The target is the LPS-assembly lipoprotein from Alphaproteobacteria.

Target sequence: MWLFDRRTLLILTAAALTGCGFAPAYGPSGPAAQLLDGVTVDAPKTRDEQLLVQELETRLGRTDQGRFELGYVLSFAEKRMAVTADNITTRFNLVGTVEYALRNPDDGTVLTKGSVSSFTGYSTTSSTVATLASERDARRRLATILADQIVTRLIAASPGLPE

Starting antibody Fv, numbered sequentially along each chain: VH: EVQLVQSGAEVKKPGESLKISCKGSGYDFTKRSIGWVRQMPGKGLEWMGMISLFNMSTRYSPSFQGQVTISADKSITTAYLQWSSLKASDTAMYYCARLRFRPRGGEGTPWGQGTLVTVSS VL: DIVMTQTPLSSPVTLGQPASISCRSSQSNTDPLYPFTLSWLQQRPGQPPRLLIYKDDPGASGVPDRFSGSGAGTDFTLKISRVEAEDVGVYYCMQNSEGLATFGGGTKVEIK

Folding the sequences together gives this model.
Amino acid sequence: MWLFDRRTLLILTAAALTGCGFAPAYGPSGPAAQLLDGVTVDAPKTRDEQLLVQELETRLGRTDQGRFELGYVLSFAEKRMAVTADNITTRFNLVGTVEYALRNPDDGTVLTKGSVSSFTGYSTTSSTVATLASERDARRRLATILADQIVTRLIAASPGLPE
Amino acid sequence: EVQLVQSGAEVKKPGESLKISCKGSGYDFTKRSIGWVRQMPGKGLEWMGMISLFNMSTRYSPSFQGQVTISADKSITTAYLQWSSLKASDTAMYYCARLRFRPRGGEGTPWGQGTLVTVSS
Amino acid sequence: DIVMTQTPLSSPVTLGQPASISCRSSQSNTDPLYPFTLSWLQQRPGQPPRLLIYKDDPGASGVPDRFSGSGAGTDFTLKISRVEAEDVGVYYCMQNSEGLATFGGGTKVEIK
Repeated sequence: MWLFDRRTLLILTAAALTGCGFAPAYGPSGPAAQLLDGVTVDAPKTRDEQLLVQELETRLGRTDQGRFELGYVLSFAEKRMAVTADNITTRFNLVGTVEYALRNPDDGTVLTKGSVSSFTGYSTTSSTVATLASERDARRRLATILADQIVTRLIAASPGLPE
Repeated sequence: EVQLVQSGAEVKKPGESLKISCKGSGYDFTKRSIGWVRQMPGKGLEWMGMISLFNMSTRYSPSFQGQVTISADKSITTAYLQWSSLKASDTAMYYCARLRFRPRGGEGTPWGQGTLVTVSS
Repeated sequence: DIVMTQTPLSSPVTLGQPASISCRSSQSNTDPLYPFTLSWLQQRPGQPPRLLIYKDDPGASGVPDRFSGSGAGTDFTLKISRVEAEDVGVYYCMQNSEGLATFGGGTKVEIK
């Protein structure tokens, strides 16, 4: 217990340096402070959900006893963007949408909710291995973008959250 | 020790008002929700509604909306169930409970001992 | 509104034999944003209800391990592996969604 999470340490260090003007995310006196180590994210059921949850927990911290609980519905959809004359797809656009709700786990009340969306793309090649690697990378990048959007929305909603 | 202690039995006539209480102890009252449950004689359990103590919001079962008032006083850690005009059909046992959407370590879901309300001419 | 349909209404059981109580919800919990939780309550004669089982988790503190819960979707079951005299009472399933709970109709367990 000597070391904070790297995320927590960086936030605490920044607060010590300025005394004020601390970023709104996890400032010691800011309303968003209750989100740090305060959110239990719903367990993932799919690989794409695992990617999203990993990114959310990196930003919010991990706890099984959070004051808040975050639920989500994740949808990734692939769109064919380029197709050869032989009907072989050479490029995909990967579109992602997350609907989320932050709730009080004690009574199930929804405290704030929203929807975020974004996209990434990847190309196919004649190599199956290289195509799978490109697809996995696109899914990871999309999960990162969506997690950032969700955390930004939660921080923006934090002044209205109960203490 | 988490406990919910309810006010004593009441015998009332139709048309009278009544306010019964549920006092909580052994937990942070301001961060919990208290629900009310009716059990008519020889019948099952019926959810009446709840109050969330950290924003003082209430939510009622459709069958009880407008029939009762749920409130709380955080300074004395007490929740209330209130009728403006009792009916004979209000004769029942009334429980308060801390019902949780998700259990958290310790398993504490206390119920009050019950308040018997009898409404008769 | 989620309706909880509980069967049987009465379960007379010989001491030491198993009992099984079923509960069916009118809706499946398919919305991860607005899930409901399923619990089992026990009400012994003359006592307030108490939490027995949350989902299929091992029972609350002080609940014997002969009680077990299972189920998913719309169908849920409470099992008592060996009924004892102290198990006499009424058992309720309960769902909770955003402070709007509903109960099953109850199952009276009694010794025959």

All the structures and binding outcomes here are computed predictions, and none has been measured in an experiment.

The first step, VL Tyr34Asp in CDR-L1, performs about as well as the start in silico. The tyrosine rests against target Val110 and hydrogen bonds to target Lys113, whereas the short aspartate finds no lasting partner. Elsewhere, VH Arg32 gains a hydrogen bond to target Gln65 and VH Arg102 a salt bridge to target Asp42, which may offset the loss. The start remains the running best.

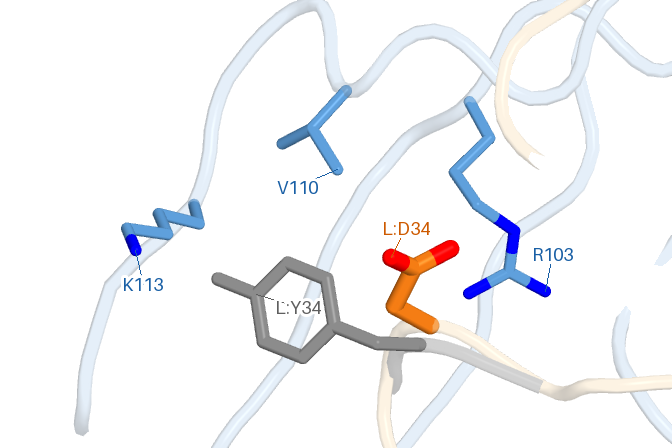
VL Tyr34Asp, with the old side chain in gray, the new one in orange, and target Arg103, Val110 and Lys113 in blue. In every panel, a dashed line is a polar contact in that particular model; some don't hold up in repeat predictions, and the text doesn't count them.

In CDR-H3, VH Phe101Val also comes out roughly level with the start. The phenylalanine lies along target Pro105, Asp107 and Gly108, and its backbone hydrogen bonds to that of target Asp106. Valine holds none of these contacts steadily, so the contacts do not explain why the change costs so little. VH Phe101 stays.

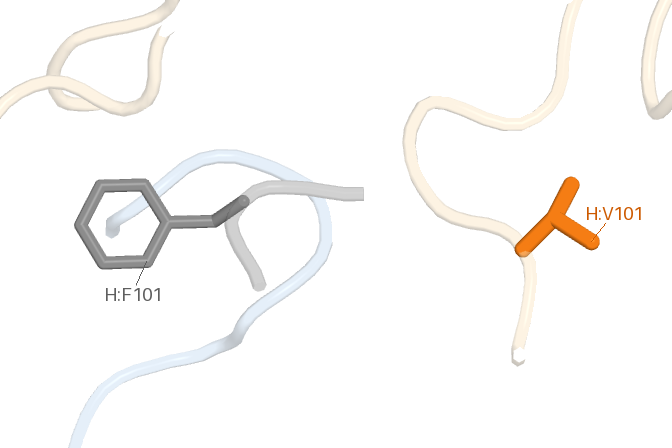
VH Phe101Val, with the old binder laid onto the new pose and no target residue near enough to draw.

VL Glu98Asp, in CDR-L3, outperforms the start in silico. Glutamate simply leans on target Gly108, while aspartate pairs with it backbone to backbone and also hydrogen bonds to the main chain of target Val110. The charge is unchanged, so the shorter side chain probably fits this strand better. In CDR-L1, VL Pro32 gains a backbone hydrogen bond to target Arg103, and VL Pro35 settles against the same arginine. This becomes the running best.

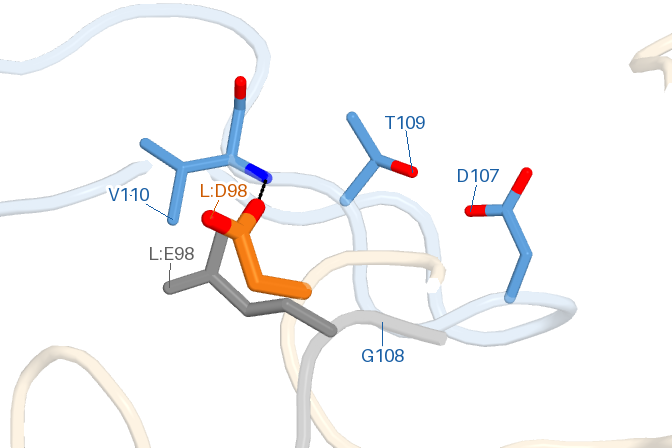
VL Glu98Asp beside target Asp107, Gly108, Thr109 and Val110.

With VH Phe54His in CDR-H2, the design underperforms the running best in silico. The phenyl ring sits against target Asn104 and Pro162. Histidine keeps the proline contact and hydrogen bonds to the asparagine, but a polar ring pays more to shed its water, and the new bond may not repay that cost. The phenylalanine is kept.

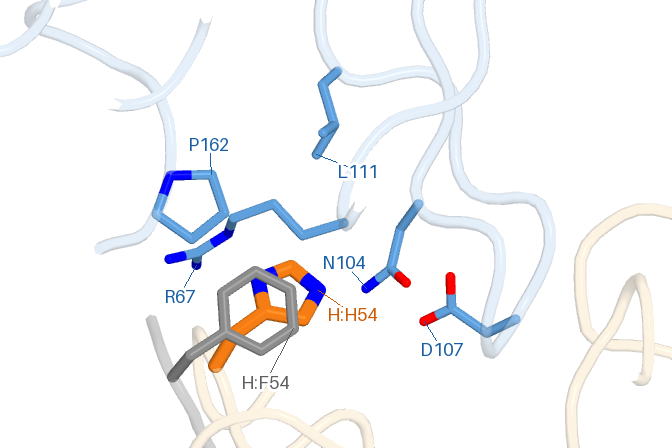
VH Phe54His among target Arg67, Asn104, Asp107, Leu111 and Pro162.

Back in CDR-L1, VL Tyr34His underperforms by a wide margin in silico and is dropped. Tyrosine spans target Val110 and Lys113, but the histidine variant cannot be placed on the target with confidence, so there are no new contacts to read. Losing the tyrosine's contacts is unlikely to be the whole story, since aspartate gives them up in the starting design at little cost.

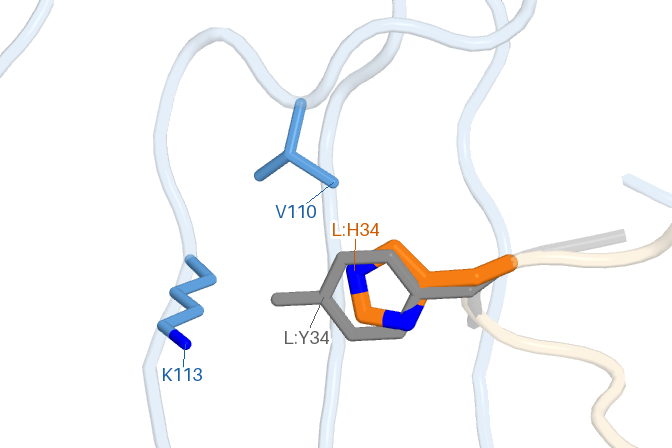
VL Tyr34His with target Val110 and Lys113.

One residue along, VL Pro35Glu underperforms the running best in silico. Proline lies against target Arg103, and glutamate, despite its complementary charge, only grazes it. The pose shifts: VH Ser33 trades its hydrogen bond to target Asp107 for contacts with target Asp106, and backbone hydrogen bonds are lost from VH Arg102 to target Pro105 and from VL Pro32 to target Arg103. The proline, which stays, may help by holding the loop in shape.

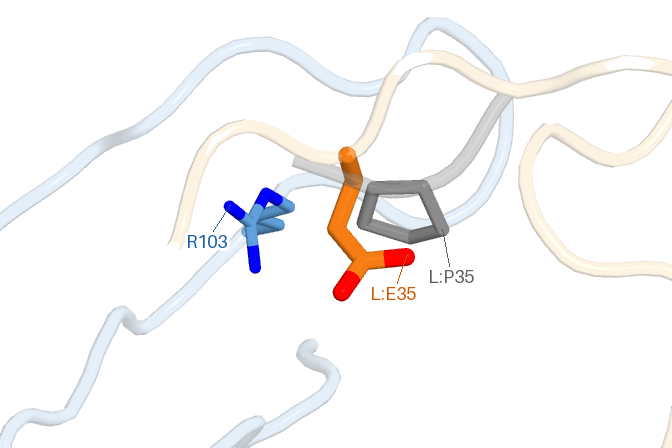
VL Pro35Glu next to target Arg103.

The next step, VL Leu33Glu in the same loop, heavily underperforms in silico. Leucine nestles against target Tyr72, Val73, Glu99, Tyr100 and Ala101, while its backbone hydrogen bonds to target Arg103. With glutamate, no reliable pose emerges. A charge is probably hard to bury on this largely nonpolar patch of strands, especially beside target Glu99, and the change is set aside.

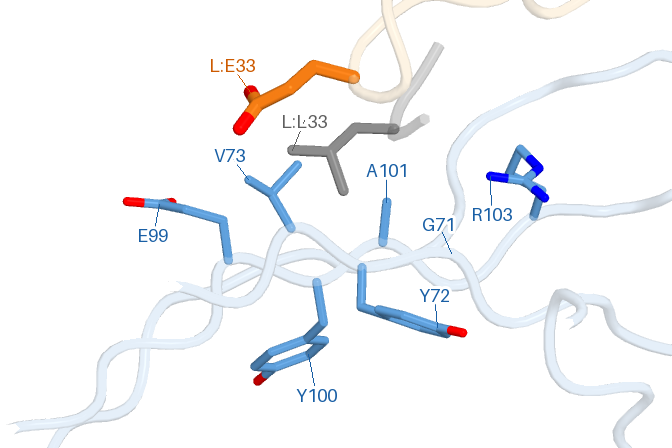
VL Leu33Glu laid onto the earlier design's pose, with target Tyr72, Val73, Glu99, Tyr100, Ala101 and Arg103.

VL Tyr34Met underperforms the running best in silico. In place of tyrosine's contacts with target Val110 and Lys113, methionine merely brushes target Arg103. VH Phe101 also comes away from target Pro105 and Gly108, although VH Arg102 is no longer near the like charge of target Arg103. A flexible nonpolar chain seems a poor substitute for the phenol, though it is unclear why aspartate is tolerated in the starting design. Tyrosine is retained.

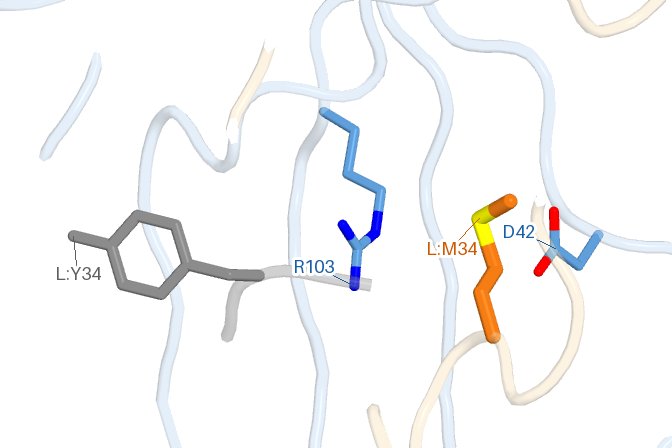
VL Tyr34Met with target Asp42 and Arg103, the old binder laid onto the new pose.

In CDR-L3, VL Asp98Val gives a design that underperforms in silico. Aspartate's hydrogen bonds to the backbone of target Gly108 and Val110 give way to glancing contact with target Asp107, Gly108 and Thr109. VH Phe101 and Arg102 lose their backbone bonds to target Asp106 and Pro105, and VL Leu33 loses target Ala101. Taken with the glutamate result, this suggests that the position needs a side chain both short and polar, so aspartate carries forward.

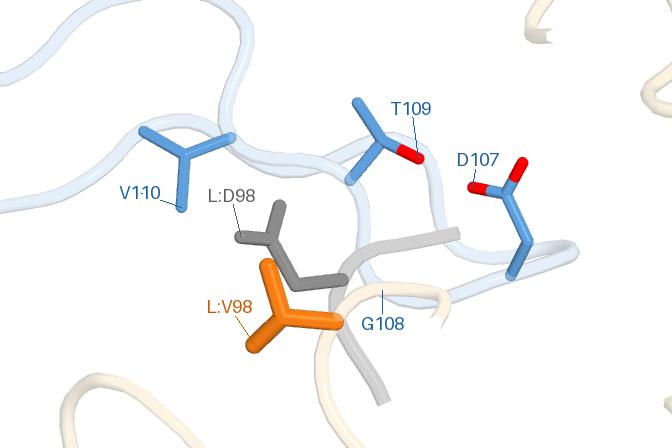
VL Asp98Val alongside target Asp107, Gly108, Thr109 and Val110.

With VL Leu33Gly, the design greatly underperforms the running best in silico. Glycine has no side chain to cover the patch around target Val73 and Ala101, and it can loosen the loop as well. The variant's placement is too uncertain to interpret. As both glutamate and glycine fare badly, nonpolar bulk is probably what matters here, and leucine stays.

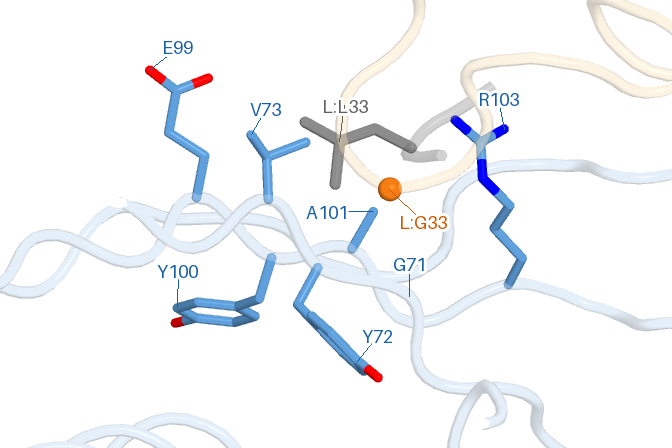
VL Leu33Gly with target Gly71, Tyr72, Val73, Glu99, Tyr100, Ala101 and Arg103.

VL Ser97Arg, in CDR-L3, outperforms the running best in silico. Serine and arginine alike only skim target Gly108, and the new charge forms no salt bridge to the target. Neighboring VL Asn96 gains a hydrogen bond to the backbone of target Asp107, while VH Phe101 loses its backbone bond to target Asp106 and its packing against target Pro105 and Gly108. The contacts give no clear explanation, and the effect may be indirect. The change joins VL Asp98 in the running best.

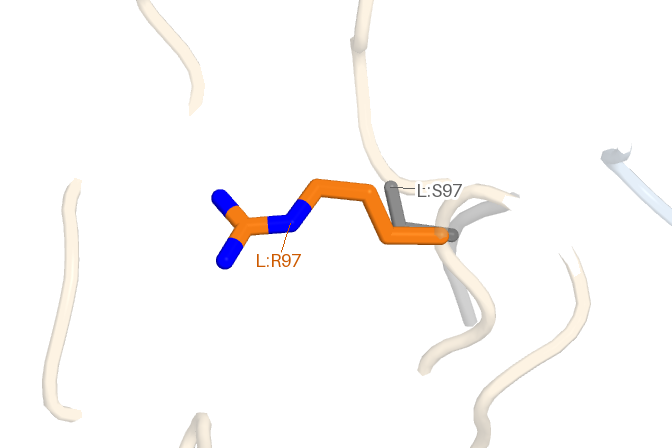
VL Ser97Arg, with no target residue near enough to draw.

In CDR-H3, VH Arg100Tyr outperforms that design in silico and is carried forward. Both side chains lie against target Asp106, and the arginine has no salt bridge there to lose. VH Phe101 recovers its backbone bond to target Asp106, and VH Arg59 gains a hydrogen bond to the backbone of target Val110. The stiffer aromatic side chain may help seat CDR-H3 against the target loop.

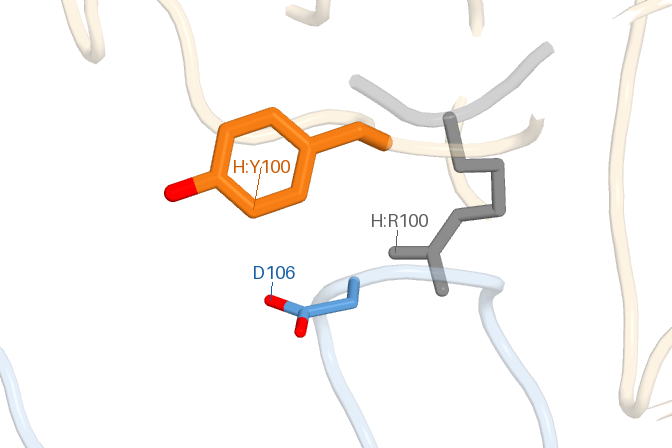
VH Arg100Tyr beside target Asp106, with the old binder laid onto the new pose.

Further along CDR-H3, VH Arg102Phe underperforms sharply in silico. Arginine rests on target Pro105 and forms a salt bridge with target Asp106, although it sits near the positive charge of target Arg67. Phenylalanine offers only packing against the aspartate. VH Met50 also loses target Thr109, and the hydrogen bonds just gained by VH Arg59 and Phe101 disappear. The salt bridge seems to outweigh any repulsion, and arginine is kept.

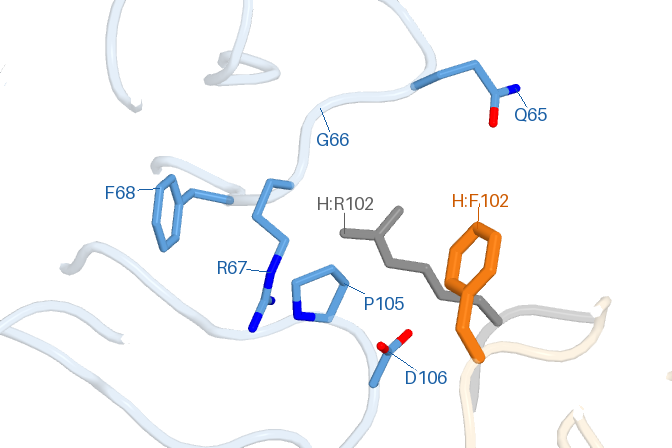
VH Arg102Phe among target Gln65, Gly66, Arg67, Phe68, Pro105 and Asp106.

VH Ser52His, in CDR-H2, underperforms the running best by a large margin in silico. Serine hardly reaches target Asp107, whereas histidine hydrogen bonds to target Asp107 and Thr109 and presses against the threonine. VL Leu33 also gains a backbone bond to target Arg103. However, VH Ser33 loses its packing against target Asp107, and VH Met50 and Arg59 lose theirs against target Thr109. The larger ring probably makes its contacts by crowding out its neighbors, and serine stays.

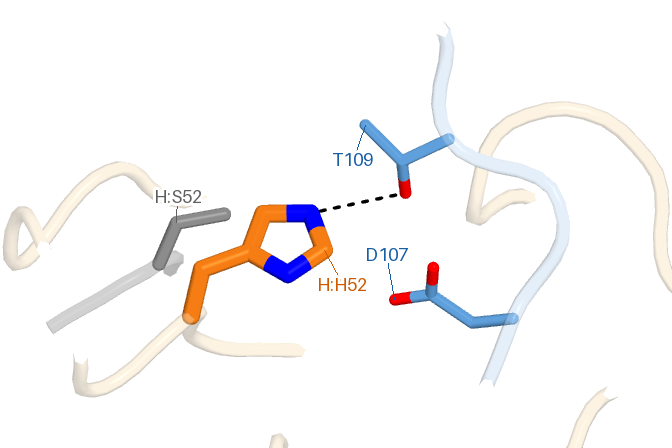
VH Ser52His with target Asp107 and Thr109.

The best design overall combines VH Arg100Tyr with VL Ser97Arg/Glu98Asp. It far outperforms the start in silico, and its interface is predicted with confidence.

Final sequence: VH: EVQLVQSGAEVKKPGESLKISCKGSGYDFTKRSIGWVRQMPGKGLEWMGMISLFNMSTRYSPSFQGQVTISADKSITTAYLQWSSLKASDTAMYYCARLYFRPRGGEGTPWGQGTLVTVSS VL: DIVMTQTPLSSPVTLGQPASISCRSSQSNTDPLYPFTLSWLQQRPGQPPRLLIYKDDPGASGVPDRFSGSGAGTDFTLKISRVEAEDVGVYYCMQNRDGLATFGGGTKVEIK

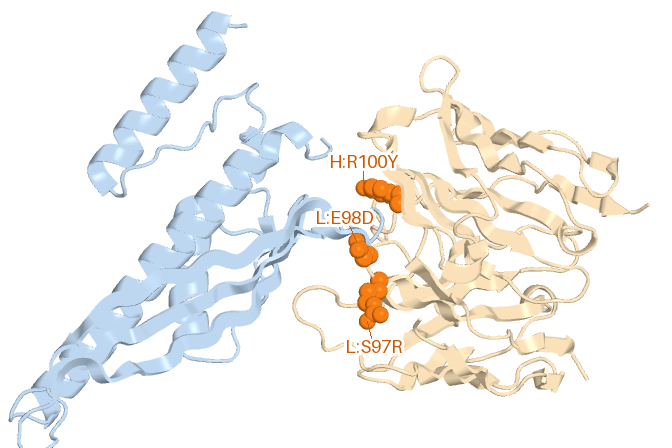
The whole final complex, with the target in pale blue, the binder in pale orange and the side chains that differ from the start as orange spheres.

The predictions favor a binder that grips the target from Pro105 to Val110, often by its backbone, while covering the nearby strands. On VL, that means nonpolar Leu33 on the patch around target Val73 and Ala101, rigid Pro35 against target Arg103, and short, polar Asp98 along target Gly108 and Val110. VL Tyr34 is preferred to histidine or methionine, though aspartate matches it in the starting design, and VL Arg97 helps with little direct contact.

On VH, they favor aromatic Tyr100 and positively charged Arg102 at target Asp106, and nonpolar Phe54, which ends up against target Leu111, Leu161 and Pro162. Small VH Ser52 appears to leave room for VH Ser33, Met50 and Arg59 around target Asp107 and Thr109. The changes to avoid, by these predictions, are an acid or glycine at VL 33, glutamate at VL 35, valine at VL 98, histidine at VH 52 or 54, and phenylalanine in place of the charge at VH 102. An added hydrogen bond does not by itself improve predicted binding, particularly when the surrounding packing suffers.